# Nanobody substitutions against a bacterial nucleotidyl transferase domain protein

The target is a bacterial polymerase nucleotidyl transferase domain-containing protein.

Target sequence: MNHAILSPHRLQTLLKDFLARHGEEYHLLALGYFGSYARGEATPDSDVDVVFKTDKPDLFVTAMMKQDIEAMLNRPVDVVRLRDKMNPGLKSRIEQEAIYV

Starting nanobody: QVQLVETGGGLVQPGGSLRLSCTASGFTFDAPTENWVRQAPGKGLEWLSSIFEYSGYKLYADSVKGRFTISRDNAKNTLYLQMNSLQPDDTAVYFCAKGSWIGNTPRYDYWGQGTQVTVSS

Co-folded model of the target and the binder:
């Protein structure tokens, strides 16, 4: 496995490109990453944790976006919509460490 | 290399309005937000507002929400801050900055030189 392929810098670049190309399609107000990639602790086998904001939430659109990002990054991706009422621990992690592109 | 130049500051009476402009030249692809920040006399920097380059998503500090409006003209590569209902405690040097958001905190990578806004009777 070539872990040098998905550095935090490359992840940031790919998500920025994704936002530029698909942001309107997915109604994205903001897009970022958190978790091990944001903390500098990722390994080659780490999942990518993605956070987004939208004014038009839709479960099917979110599922399609997850699949598109997984294809782009060639690894598992968890996508999380940032909202006022969500798991407090998860919300706190995102609010402290998420890096928005 | 990016350069940022603010204009539109000046003297205004309480209750008045001003529109600040920030014209950018050069490029960076690693600074997705544009921001307005101010520094009142003898005080630290206060974040006011941000706009995300690709989405147009806007954020405001509570102290200015409802009075200030951030916007951007992509054709002129110019960022604006419309300031209404100005009061003496809005007196400050106003800066534009390009940067990013990390968590709940703006980060600033490029700065203009600032423009003075004075609100006085």
């Amino acid at each position: 496995m070539n872990h040098a392929i998905l550095s935090p810098h490359r992840l940031q670049t790919l998500l920025k490109d994704f936002l530029a190309r698909h942001g309107e399609e997915y109604h994205l107000l903001a897009l970022g990453y958190f978790g091990s990639y944001a903390r500098g602790e990722a390994t080659p086998d780490s999942d990518v944790d993605v956070v987004f904001k939208t004014d038009k939430p839709d479960l099917f659109v979110t599922a399609m976006m997850k699949q598109d990002i997984e294809a782009m990054l060639n690894r598992p991706v968890d996508v999380v919509r940032l909202r006022d009422k969500m798991n407090p621990g998860l919300k706190s992690r995102i609010e402290q460490e998420a890096i928005y592109v | 290399q990016v350069q940022l130049v603010e204009t539109g500051g000046g003297l205004v009476q309480p209750g008045g309005s001003l529109r600040l402009s920030c014209t950018a030249s050069g490029f960076t692809f690693d600074a997705p937000t544009e921001n307005w920040v101010r520094q009142a006399p003898g005080k630290g920097l206060e974040w006011l507002s941000s706009i995300f380059e690709y989405s147009g998503y806007k954020l405001y500090a509570d102290s200015v929400k409802g009075r200030f409006t951030i916007s951007r003209d992509n054709a002129k590569n110019t960022l604006y801050l419309q300031m209404n209902s100005l009061q003496p405690d809005d007196t400050a040097v106003y800066f534009c900055a390009k940067g990013s958001w990390i968590g709940n905190t703006p980060r600033y990578d490029y700065w203009g030189q600032g423009t003075q806004v004075t609100v006085s009777s």

All structures and binding effects described here are computed, and none comes from an experiment.

## The binder's CDR3 and CDR2 loops

Leucine in place of Ile102, in the binder's CDR3 (numbered sequentially along the chain), is predicted to impair binding relative to the starting design. Neither nanobody can be placed reliably on the target, so contacts offer no explanation.

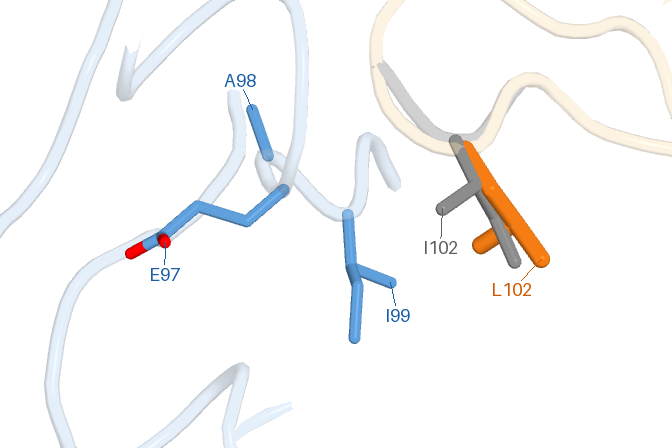
Leucine in place of Ile102 near target Glu97, Ala98 and Ile99, with the old side chain gray, the new one orange and target residues blue. These views use one predicted model apiece and draw its polar contacts as dashes; the text counts only contacts that most of the models share.

With arginine in place of Tyr54, in CDR2, predicted binding is reduced. An aromatic ring gives way to a flexible, positively charged side chain, and the binding mode remains uncertain.

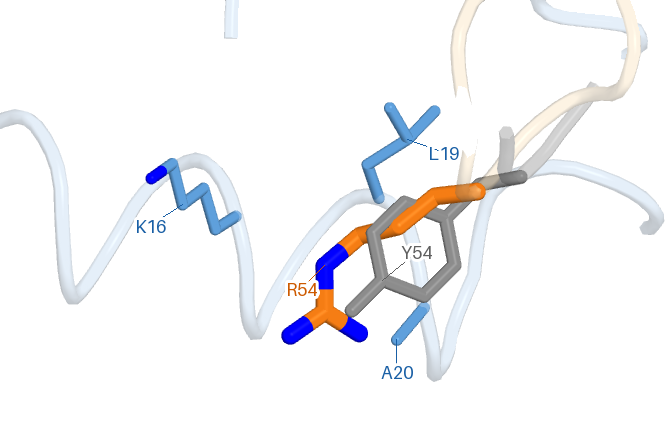
Arginine in place of Tyr54, with target Lys16, Leu19 and Ala20.

Phenylalanine in place of Gly103, in CDR3, is predicted to be deleterious. The substitution adds bulk and restricts the backbone, but there is no dependable model of the complex to show whether either matters.

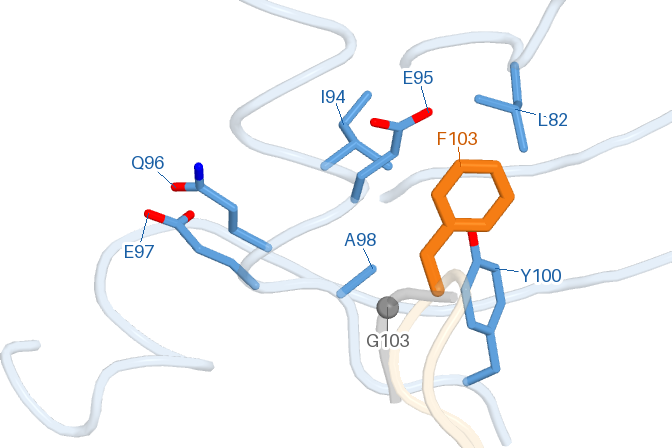
Phenylalanine in place of Gly103, with target Leu82, Ile94 to Ala98, and Tyr100.

The candidate with tyrosine in place of Trp101, also in CDR3, is inferior by the score. The smaller aromatic leaves the docking unresolved, and the starting design remains the current lead.

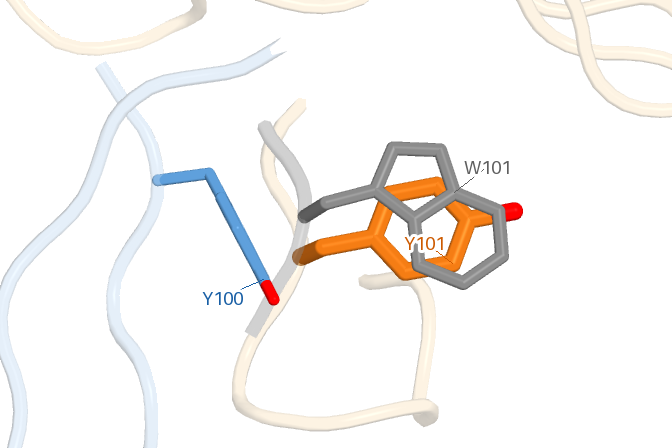
Tyrosine in place of Trp101, beside target Tyr100.

Leucine in place of Tyr54 is predicted to improve binding. The nanobody now takes a defined position, with its Leu54 resting against Lys16, Leu19 and Ala20 on a target helix. These residues, including the hydrocarbon stem of the lysine, offer a nonpolar patch that plausibly suits a compact aliphatic side chain better than tyrosine or arginine. This candidate becomes the current lead.

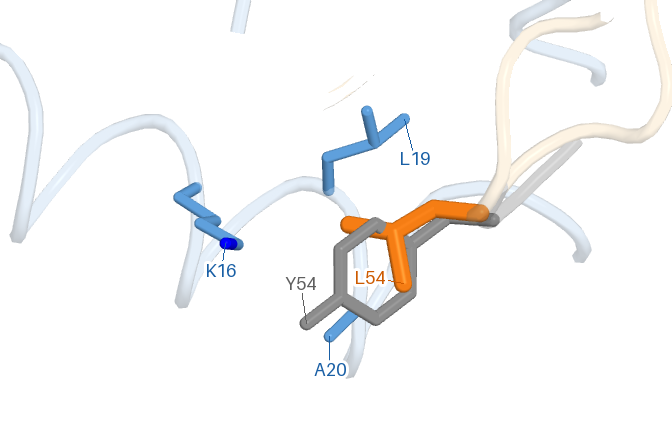
Leucine in place of Tyr54, with target Lys16, Leu19 and Ala20.

## CDR3, CDR1 and the target's C-terminal stretch

Methionine in place of Gly103 is predicted to impair binding severely. In the current lead, this glycine forms a main-chain hydrogen bond with the backbone of target Ala98, whereas the methionine candidate has no reliable placement. Such a close approach of two backbones may leave little room for a side chain.

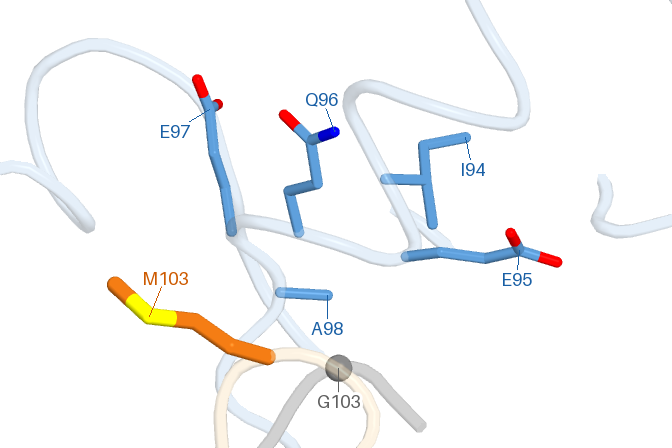
Methionine in place of Gly103, with target Ile94 to Ala98.

With alanine in place of Ile102, predicted binding is sharply reduced. The binder's isoleucine lies against target Ile99, and trimming it to a methyl group leaves the whole docking uncertain. The loss may reflect both the missing nonpolar contact and the way a β-branched residue helps keep a backbone extended.

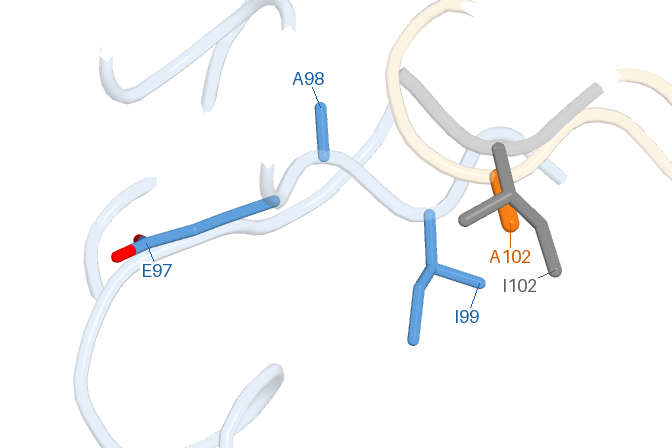
Alanine in place of Ile102, near target Glu97, Ala98 and Ile99.

Arginine in place of Asn104, in CDR3, is predicted to be deleterious. Both residues sit against target Glu95 and share a backbone-to-backbone hydrogen bond with it. No salt bridge to the glutamate appears despite the added positive charge, and the unchanged contacts do not explain the decline.

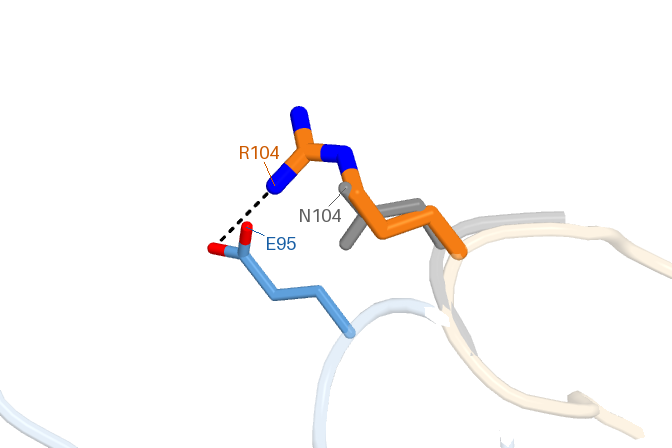
Arginine in place of Asn104, beside target Glu95.

Serine in place of Pro32, in CDR1, is predicted to be beneficial. Serine keeps the proline's contact with target Val101 and adds a hydrogen bond to the backbone of target Tyr100. Next door, the backbone of binder Ala31 gains a hydrogen bond to target Lys16. Proline is rigid and cannot donate a hydrogen bond, so serine probably both supplies a polar partner and lets the loop adjust. Ser32 joins Leu54 in the current lead.

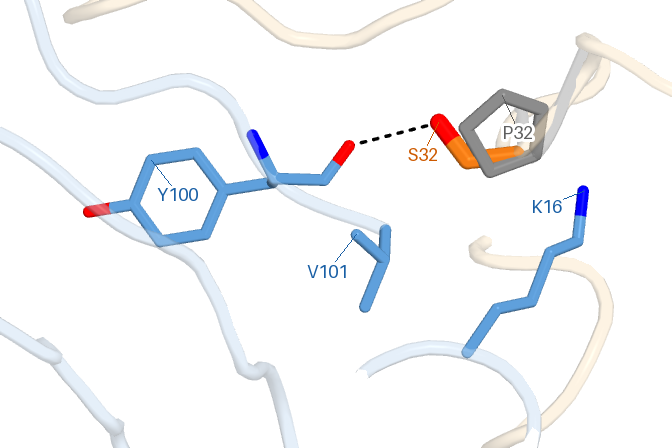
Serine in place of Pro32, with target Lys16, Tyr100 and Val101.

Aspartate in place of Ile102 gives a candidate that is far inferior by the score. In the current lead, the isoleucine only grazes target Glu97, Ala98 and Ile99, yet aspartate leaves no well-defined complex. Repulsion from target Glu97 could contribute, but leucine and alanine also lose here, which suggests that isoleucine's shape supports the loop.

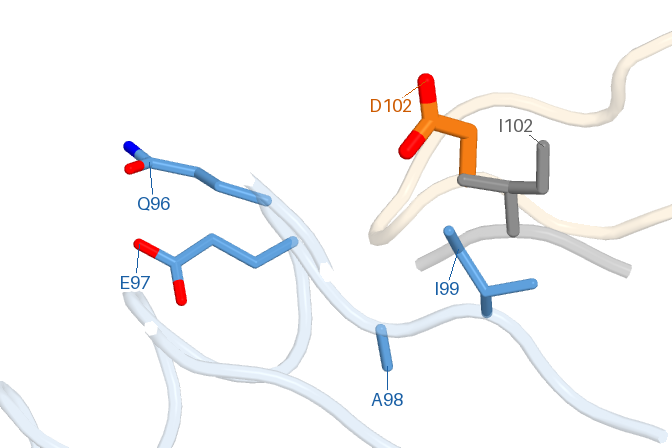
Aspartate in place of Ile102, with target Gln96 to Ile99.

Tyrosine in place of Gly103 is predicted to be strongly deleterious. Glycine holds its backbone hydrogen bond to target Ala98, while the tyrosine candidate cannot be positioned with confidence. The ring is probably too large for this part of the interface.

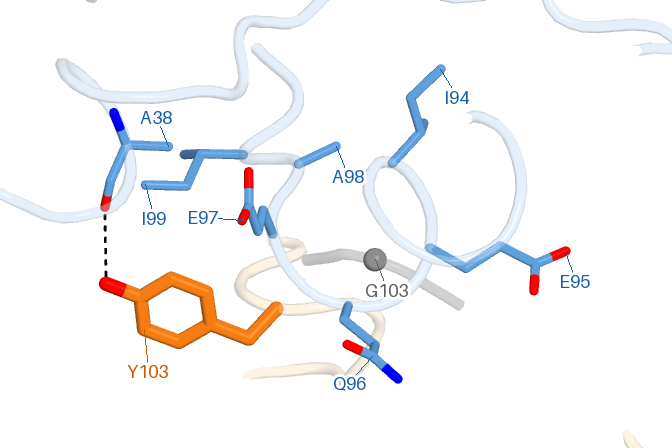
Tyrosine in place of Gly103, with target Ala38 and Ile94 to Ile99.

With arginine in place of Gly103, predicted binding is greatly reduced. Arginine retains the backbone bond to target Ala98 and adds contact with target Gln96 and Glu97, but binder Asn104 loses its backbone bond to target Glu95. Accommodating a large side chain seems to disturb the neighboring pairing, a cost the extra contact does not repay.

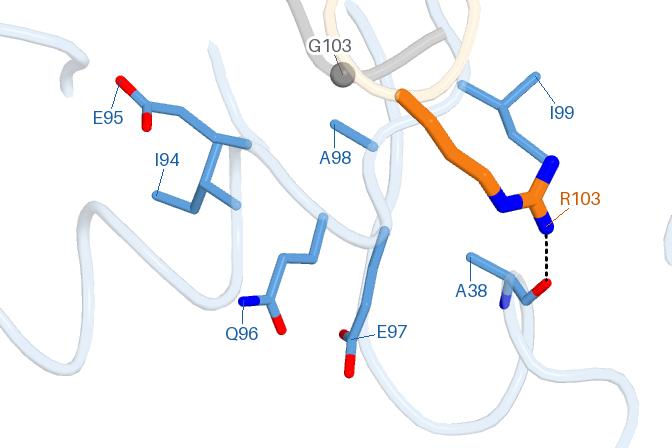
Arginine in place of Gly103, with target Ala38 and Ile94 to Ile99.

## CDR2 and CDR3 around target Leu29, Ala30 and Tyr100

Leucine in place of Phe52, in CDR2, is predicted to impair binding heavily. The phenylalanine touches both Ala30, in a target strand, and Tyr100, near the target's C terminus. With leucine the binding mode becomes uncertain, suggesting that a smaller hydrophobic group cannot bridge these segments as the flat ring does.

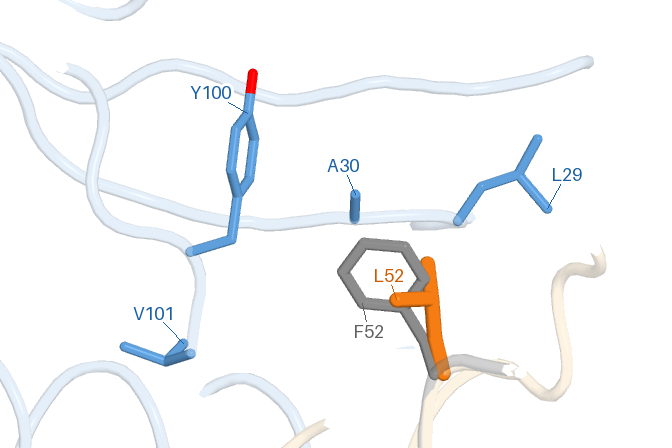
Leucine in place of Phe52, laid onto the current lead's pose, with target Leu29, Ala30, Tyr100 and Val101.

The candidate with asparagine in place of Ser55, also in CDR2, is far inferior by the score. Serine nestles against target Leu29 and hydrogen-bonds to its backbone. Asparagine bonds to the backbones of target Leu28 and Leu29, and binder Tyr57 gains a hydrogen bond to target Lys53. However, the close fit against Leu29 disappears, binder Phe52 loses target Ala30, and binder Leu54 loses target Ala20. The longer side chain apparently gains polar contacts at the expense of more valuable packing.

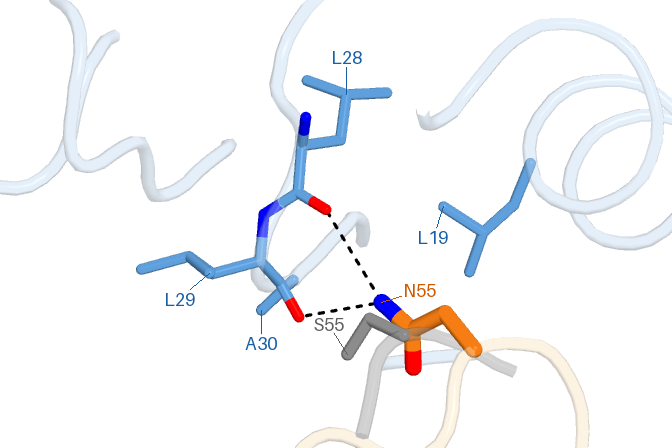
Asparagine in place of Ser55, with target Leu19, Leu28, Leu29 and Ala30.

Glutamine in place of Trp101 is predicted to be deleterious. Tryptophan lies against target Tyr100, and their backbones share a hydrogen bond. Glutamine keeps neither interaction and only brushes target Gln96 to Ile99, while binder Leu54 loses contact with target Ala20. Since tyrosine also falls short in the starting design, the broad indole ring may be what steadies this position.

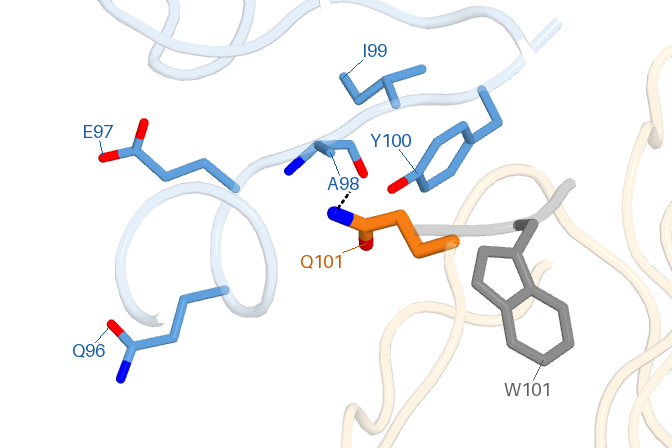
Glutamine in place of Trp101, with target Gln96 to Tyr100.

With glycine in place of Thr105, in CDR3, predicted binding is improved. Neither residue makes a persistent contact with the target, so the contacts do not account for the gain. Glycine may allow the loop to turn more easily after the segment that meets the target. The current lead now carries Gly105 along with Ser32 and Leu54.

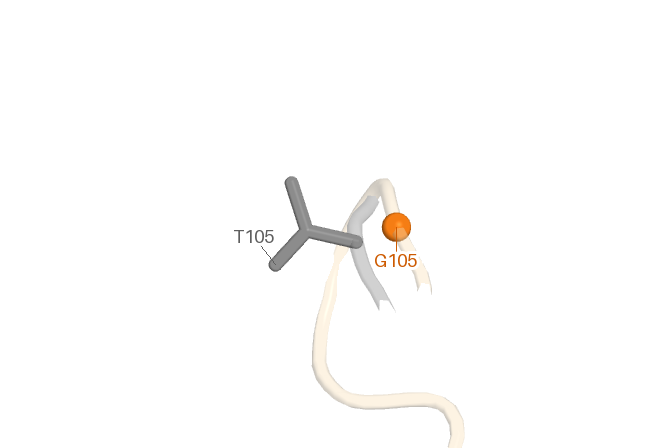
Glycine in place of Thr105, with no target residue near enough to be drawn.

Isoleucine in place of Phe52 is predicted to be highly deleterious. The ring's contacts with target Ala30 and Tyr100 give way to an unresolved complex. As with leucine, a branched aliphatic group appears to be a poor stand-in for a planar one.

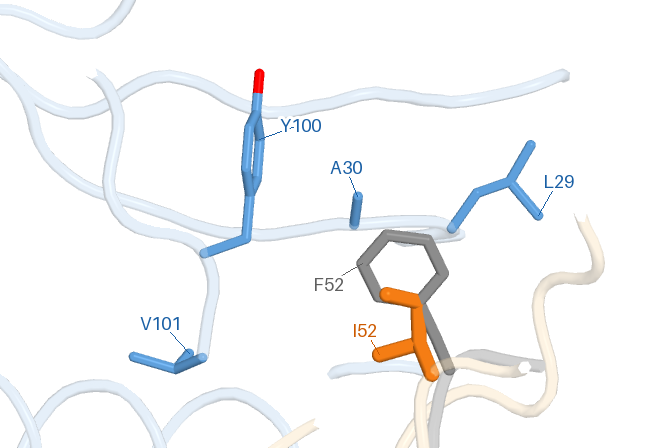
Isoleucine in place of Phe52, with target Leu29, Ala30, Tyr100 and Val101.

Tyrosine in place of Phe52 is predicted to impair binding greatly. It adds only a hydroxyl to the ring that meets target Ala30 and Tyr100, yet the nanobody loses its reliable placement. The site may lack either the room or a hydrogen-bond partner for that group.

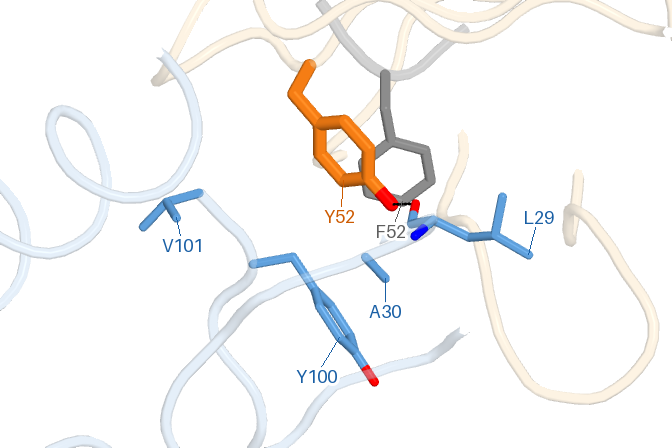
Tyrosine in place of Phe52, with target Leu29, Ala30, Tyr100 and Val101.

## The whole interface

The best design combines serine in place of Pro32, leucine in place of Tyr54 and glycine in place of Thr105. It is far superior to the starting design by the score, and its interface is predicted with moderate confidence.

Final nanobody: QVQLVETGGGLVQPGGSLRLSCTASGFTFDASTENWVRQAPGKGLEWLSSIFELSGYKLYADSVKGRFTISRDNAKNTLYLQMNSLQPDDTAVYFCAKGSWIGNGPRYDYWGQGTQVTVSS

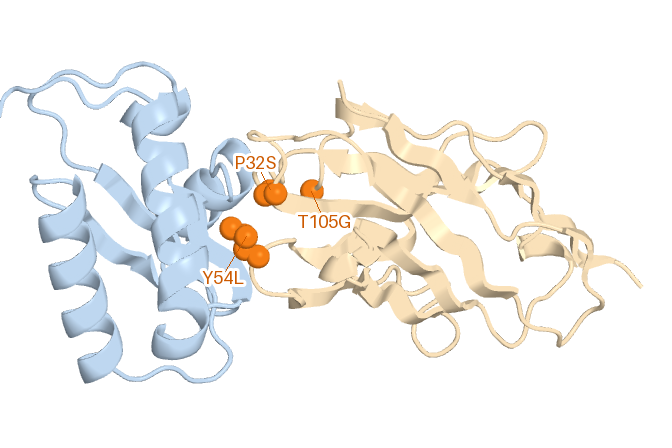
The final complex, with the target pale blue, the binder pale orange and side chains that differ from the start as orange spheres.

The predictions favor a binder that pairs its backbone with the target's C-terminal stretch. Binder Trp101, Gly103 and Asn104 hydrogen-bond to target Tyr100, Ala98 and Glu95, respectively. Among the residues compared, CDR3 does best with a large aromatic at 101, isoleucine at 102, asparagine at 104 and glycine at both 103 and 105. In CDR1, a small hydrogen-bond donor at 32 adds another link to target Tyr100.

In CDR2, the predictions favor a close fit: phenylalanine at 52 against target Ala30 and Tyr100, leucine at 54 against target Lys16 and Leu19, and a small polar serine at 55 against target Leu29. Binder Phe29 also meets target His9, Gln12, Thr13 and Lys16, and binder Tyr57 meets target Leu29 and Lys53, although no substitution tests either position.

The changes to avoid most, as modelled, are bulk at binder position 103, a small or acidic residue at 102, an aliphatic or hydroxylated replacement at 52, and extra hydrogen bonds at 55 that cost packing nearby.